# Reading a minibinder interface, one mutation at a time

One leucine stood out on the target: it sat on a helix and, in the starting model, was ringed by greasy binder side chains. The target was an aspartyl beta-hydroxylase from Erysipelotrichales, possibly just one domain, and the binder was an 85-residue helical minibinder.

Target sequence: MQFGELTKNLLLMGIGAAATTAEKSREIVDDLVKKGEITIDQGKVLNEELKSKATDKVSESMLKRVDKMSKEQRDALRAKLKEMDQDEEADKADVDQ

Starting binder: SKEEMEEFVEEVLKHPEKFKEEAISEARSALESGESPEEGKRELRRIIRLLETLRDIAEKNPNFSKEFIEILSYFINIFKEVLNQ

In silico complex, binder last:
Amino acid sequence: MQFGELTKNLLLMGIGAAATTAEKSREIVDDLVKKGEITIDQGKVLNEELKSKATDKVSESMLKRVDKMSKEQRDALRAKLKEMDQDEEADKADVDQ
Amino acid sequence: SKEEMEEFVEEVLKHPEKFKEEAISEARSALESGESPEEGKRELRRIIRLLETLRDIAEKNPNFSKEFIEILSYFINIFKEVLNQ
């Protein structure tokens, strides 16, 4: 049985604000399941939603930092990304060897 | 996160009737769940306890604004009113 949207959003915001790390948020969800206040399936939904929000927040934060970068900083980032792409191509070539 | 909580608080304060209607609708949906009225009442009581546990967590953690705790209490009271109708 799934939560209603309001209850789910309150739980996600509350757990997210109470937990400084992903490990802490899982501990809170697990404790709620252990106390019988939510089901195992509801705990899985909360854990997936908390994971998804953390991933989206990291991506948004990175893009926001790019928007505020100077031209020199953007050039340095572009060079670093190119270096990382070249490292991936080199790793593929090593596999063929 | 604290920023998401503050945005939620602002949204509730901007649109109090929208969130009141959402809370009432959610509580009624819980009452209508299950195979009997008694199962629906048990489900709504469980949701109320869950929100009260969340409020207890929020009261012990400095990251939570007083406004968020008051909004939690407001929603809990709405759910309790629907339960007793």

Every structure and binding effect described here was predicted by computation, not measured. Each trial made one mutation in the incumbent, the best design up to that point.

## Trial 1: Phe79→Met

The Phe79→Met variant's predicted affinity was about the same as the incumbent's. On the binder's fourth helix, both the ring and the flexible methionine only grazed target Thr7, so little seemed at stake. Phenylalanine stayed.

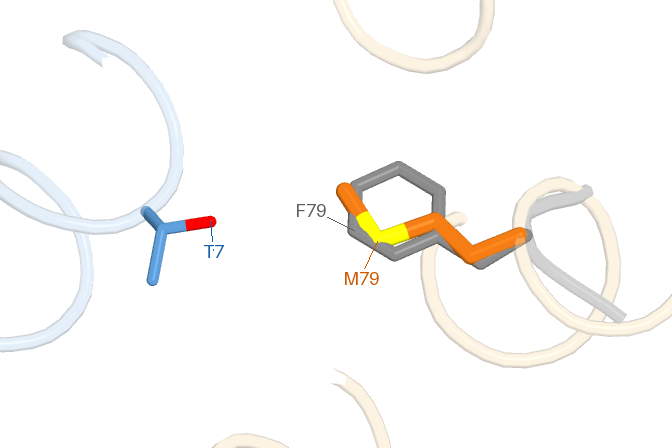
Phe79→Met beside target Thr7, with the old side chain gray, the new one orange and target residues blue. Throughout, dashed lines are the polar contacts of just the one model drawn; the description keeps to bonds found in a majority of the models.

## Trial 2: Glu26→His

Predicted binding after Glu26→His was reduced. From the binder's second helix, glutamate had packed against target Gly4 and Leu6 and hydrogen-bonded to Thr7 and the backbone of Leu6 and Thr7. A carboxylate suits the exposed amides at the start of a helix, and histidine probably could not substitute, though it yielded no reliable pose to inspect. Glutamate remained.

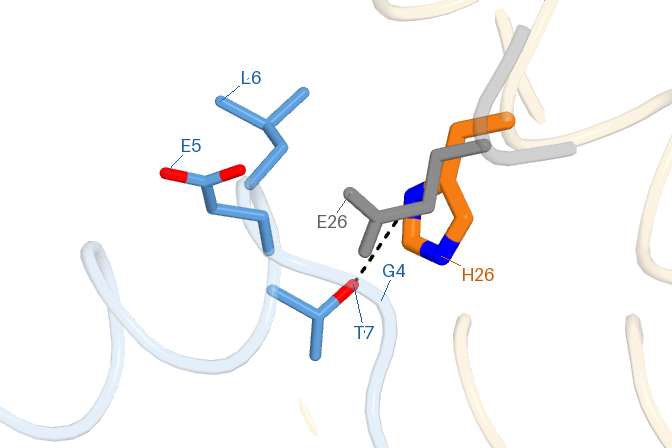
Glu26→His with target Gly4, Glu5, Leu6 and Thr7.

## Trial 3: Glu22→Ile

Glu22→Ile counted as a predicted upgrade to binding. This second-helix glutamate had made no lasting target contact, whereas isoleucine packed against target Leu6, plausibly extending the hydrophobic interface. Binder Glu26 also gained a hydrogen bond to the backbone of target Glu5. The variant became the incumbent.

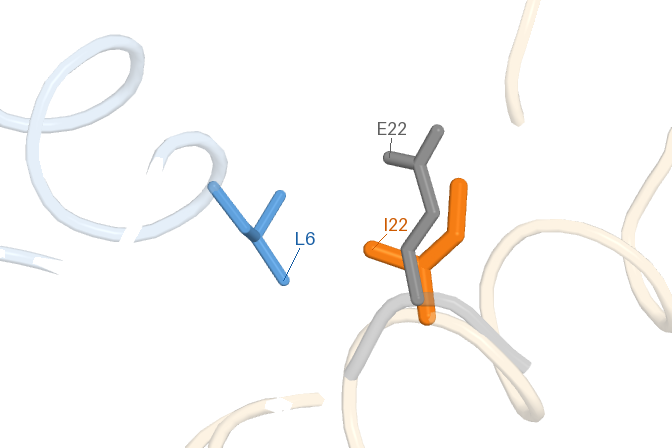
Glu22→Ile beside target Leu6.

## Trial 4: Phe8→Tyr

Versus the incumbent, Phe8→Tyr was predicted to bind about equally well. On the binder's first helix, phenylalanine had touched target Leu6, Leu10 and Met13. Tyrosine kept Met13 but traded the leucines for Asn9, and new contacts elsewhere, including binder Met5 against target Ala17, may have compensated. The mutation was not adopted.

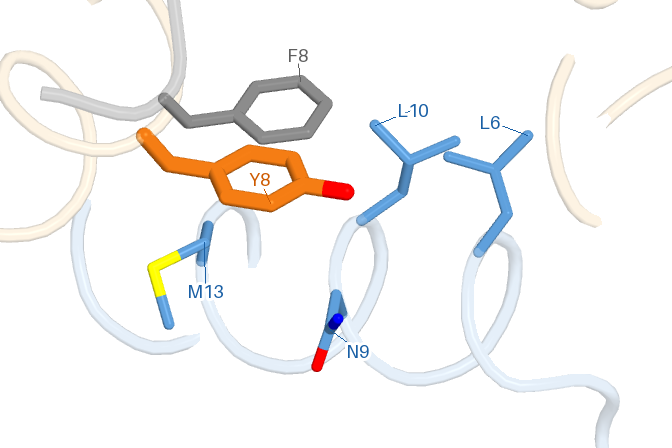
Phe8→Tyr with target Leu6, Asn9, Leu10 and Met13.

## Trial 5: Phe75→Lys

Had the binder taken on Phe75→Lys, the expected result would have been a large loss of binding. The fourth-helix ring had rested on target Leu6 and Leu10. Lysine gave no trustworthy pose, but placing a charge against two leucines was a likely cause. Phenylalanine was retained.

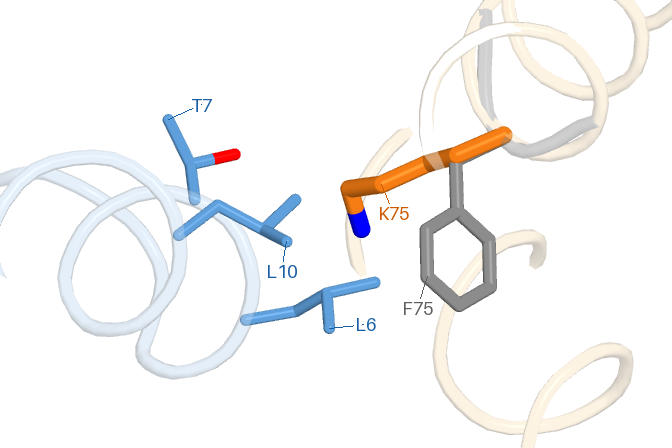
Phe75→Lys laid onto the earlier design's pose, with target Leu6, Thr7 and Leu10.

## Trial 6: Arg46→Ile

Introduced into this binder, Arg46→Ile impaired predicted binding. Arginine had reached from the third helix to lie against target Glu37, in a loop, while isoleucine scarcely met it. The shorter, uncharged side chain presumably lacked both the reach and the attraction for that acidic residue. Arginine stayed.

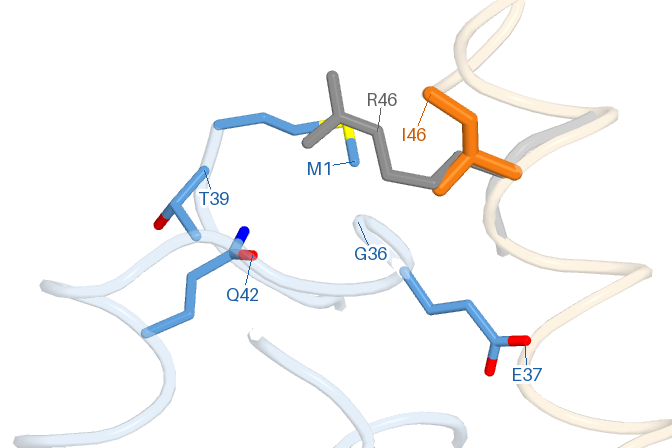
Arg46→Ile near target Gly36, Glu37, Thr39 and Gln42.

## Trial 7: Leu54→Ala

The Leu54→Ala variant's computed affinity was far lower than the incumbent's. Leucine, on the binder's third helix, had packed against target Leu10, Leu11 and Gly14; alanine only brushed the last two. Glycine leaves a hollow on a helix surface, and a methyl group was probably too small to fill it. The mutation was discarded.

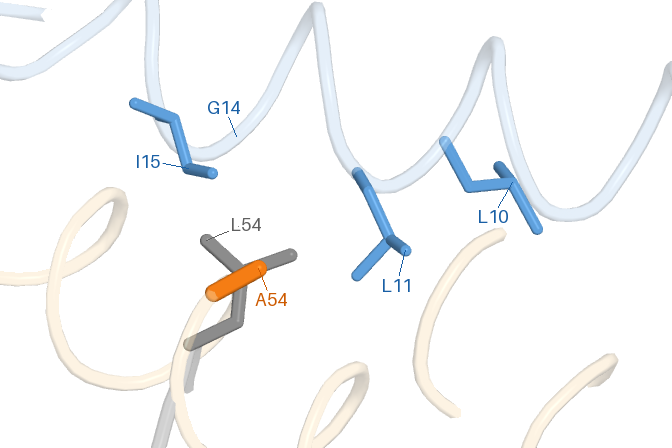
Leu54→Ala with target Leu10, Leu11, Gly14 and Ile15.

## Trial 8: Ala23→Tyr

Modelled binding after Ala23→Tyr was weaker. The second-helix alanine had hardly reached target Leu6, and tyrosine packed against it, while binder Leu51 lost touch with target Leu10. The bulky ring may have crowded its neighbors, but the contacts did not settle the cause. Alanine was kept.

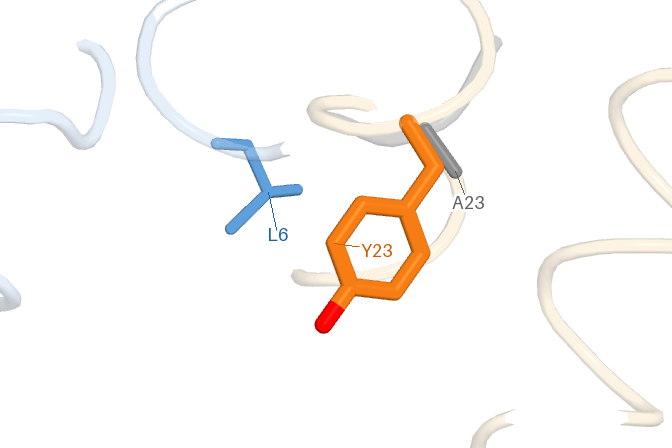
Ala23→Tyr beside target Leu6, with the old binder laid onto the new pose.

## Trial 9: Phe8→Glu

Phe8→Glu amounted to a predicted downgrade. Of the ring's target partners, Leu6, Leu10 and Met13, glutamate kept only Met13. Tyrosine had also given up the leucines without evident cost, so the trouble more likely lay in replacing an aromatic ring with a charge. The incumbent stood.

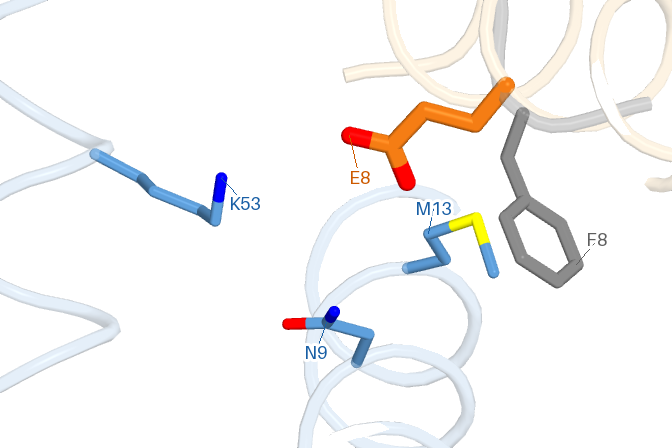
Phe8→Glu near target Asn9, Met13 and Lys53, with the old binder laid onto the new pose.

## Trial 10: Ser1→Gln

Against the incumbent, Ser1→Gln was predicted to bind better. At the binder's amino terminus, serine had only skimmed target Met13, Gly16, Ala17 and Lys57. Glutamine settled against Gly16 and Ala17, its extra length apparently letting it lie along these small residues. The mutation was carried forward.

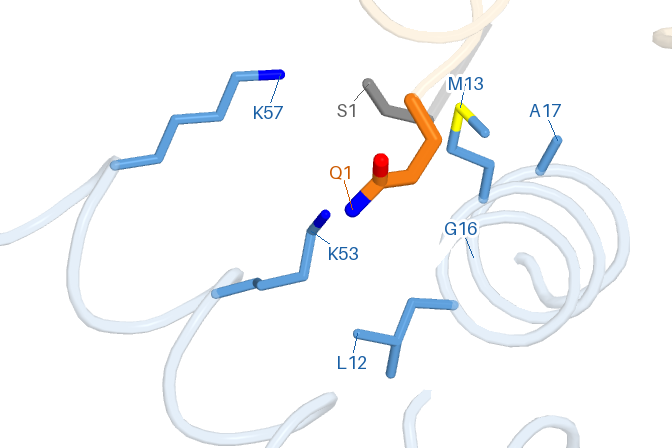
Ser1→Gln with target Met13, Gly16, Ala17 and Lys57.

## Trial 11: Phe8→Tyr with Gln1 present

Taking on Phe8→Tyr in this background brought essentially no change in expected binding. The ring again exchanged target Leu6 and Leu10 for Asn9 while holding Met13. Elsewhere, binder Ile22 left target Leu6 and binder Phe79 picked it up, suggesting that losses and gains roughly cancelled. Phenylalanine remained.

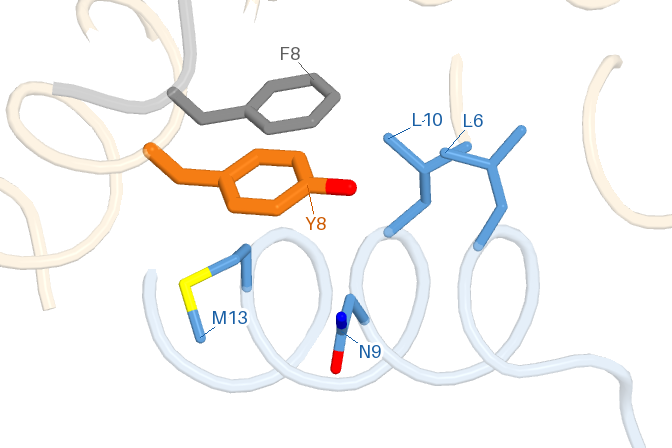
Phe8→Tyr in the Gln1 background, with target Leu6, Asn9, Leu10 and Met13.

## Trial 12: Leu54→Val

Leu54→Val severely impaired predicted binding. Valine still packed against target Leu11 and Gly14 but missed Leu10, and binder Arg46 lost its hold on target Glu37. Being hydrophobic was seemingly not enough: valine is shorter than leucine and less comfortable in a helix. It was rejected.

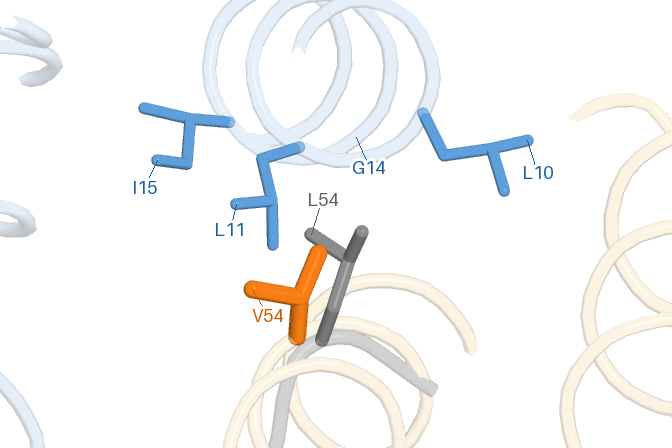
Leu54→Val with target Leu10, Leu11, Gly14 and Ile15.

## Trial 13: Glu26→Tyr

The Glu26→Tyr variant's modelled affinity fell far below the incumbent's. Tyrosine still touched target Gly4 and hydrogen-bonded to Thr7, but the backbone bonds to Glu5, Leu6 and Thr7 vanished. Binder Phe8 and Ile22 also slipped off target Leu6. Together with the histidine result, this pointed to the carboxylate as a cap for the target helix, and glutamate was kept.

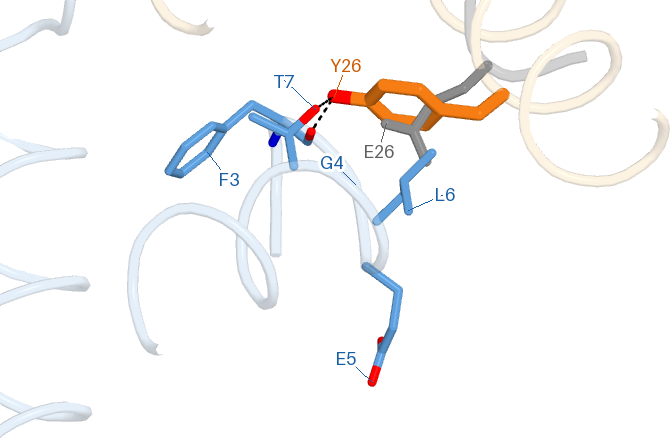
Glu26→Tyr with target Gly4, Glu5, Leu6 and Thr7.

## Trial 14: Leu51→His

Computed binding after Leu51→His was improved. This third-helix leucine had packed against target Leu10; histidine instead lay against Thr7 and hydrogen-bonded to it. Giving the threonine a polar partner apparently outweighed the lost packing, including that of binder Leu50 on target Phe3. This variant became the incumbent.

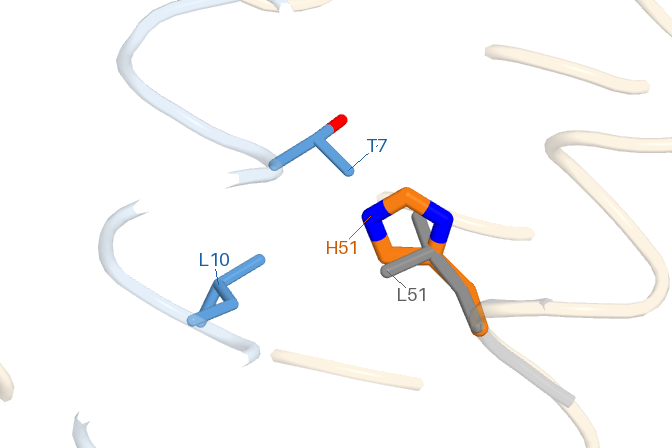
Leu51→His with target Thr7 and Leu10.

## Trial 15: Leu54→Ser

Leu54→Ser was a steep downgrade in predicted binding. Where leucine had covered target Leu10, Leu11 and Gly14, serine made only a glancing contact with Leu11. Like alanine and valine, it fell short of Leu10, and it probably left the hollow underfilled. Leucine stayed.

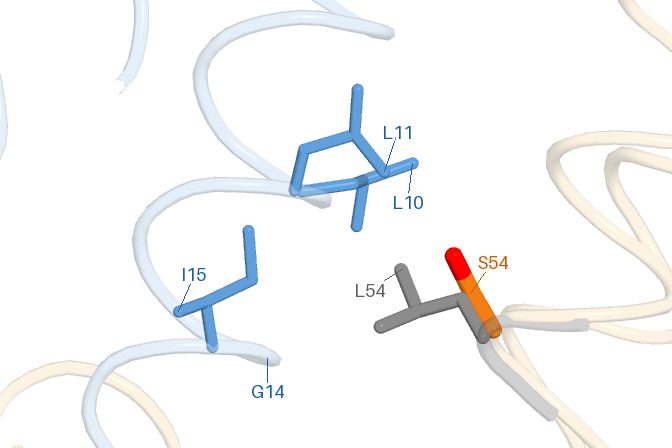
Leu54→Ser with target Leu10, Leu11, Gly14 and Ile15.

## Trial 16: Thr53→Ser

Compared with the incumbent, Thr53→Ser was expected to bind about as well. Serine preserved the hydrogen bond from the binder's third helix to target Glu37 but lost the packing against Leu32, suggesting that threonine's methyl group contributed little. Threonine was retained.

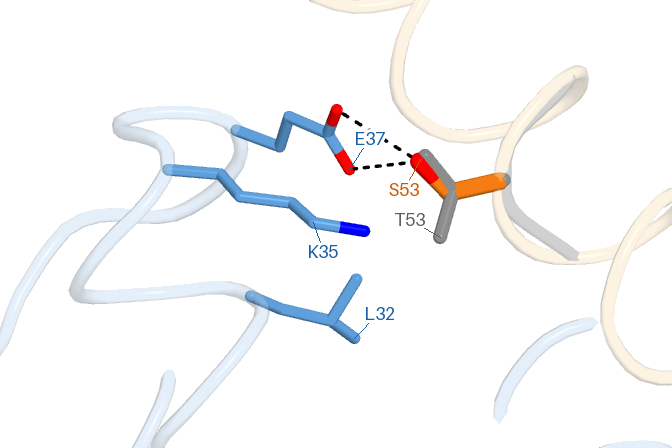
Thr53→Ser with target Leu32, Lys35 and Glu37.

## What the target wanted

The best design combined Ser1→Gln/Glu22→Ile/Leu51→His. It was predicted to bind far better than the starting design, with a confidently modelled interface.

Final binder: QKEEMEEFVEEVLKHPEKFKEIAISEARSALESGESPEEGKRELRRIIRLHETLRDIAEKNPNFSKEFIEILSYFINIFKEVLNQ

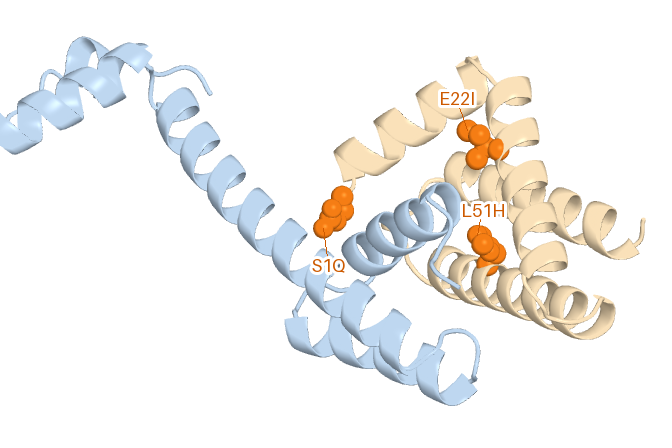
The final complex, target pale blue and binder pale orange, with side chains that differ from the start as orange spheres.

The predictions favored hydrophobic cover for the target helix bearing Leu6, Leu10, Leu11 and Met13. That meant a full-length leucine at binder position 54, phenylalanine at 75, isoleucine at 22 and an aromatic ring at 8. Binder Leu50, Phe64, Phe68 and Leu72 added packing but were never varied.

Around that core, they favored well-placed polar side chains on the binder: Glu26 at the start of the target helix, His51 at target Thr7, and Gln1 along target Gly16 and Ala17. Target Glu37 was best served by arginine at binder position 46, with either threonine or serine at 53.

The changes to avoid in the binder, by the same predictions, were shortening Leu54, putting a charge at 8 or 75, replacing Glu26 with a ring, exchanging Arg46 for a short hydrophobic residue, and adding a bulky ring at 23.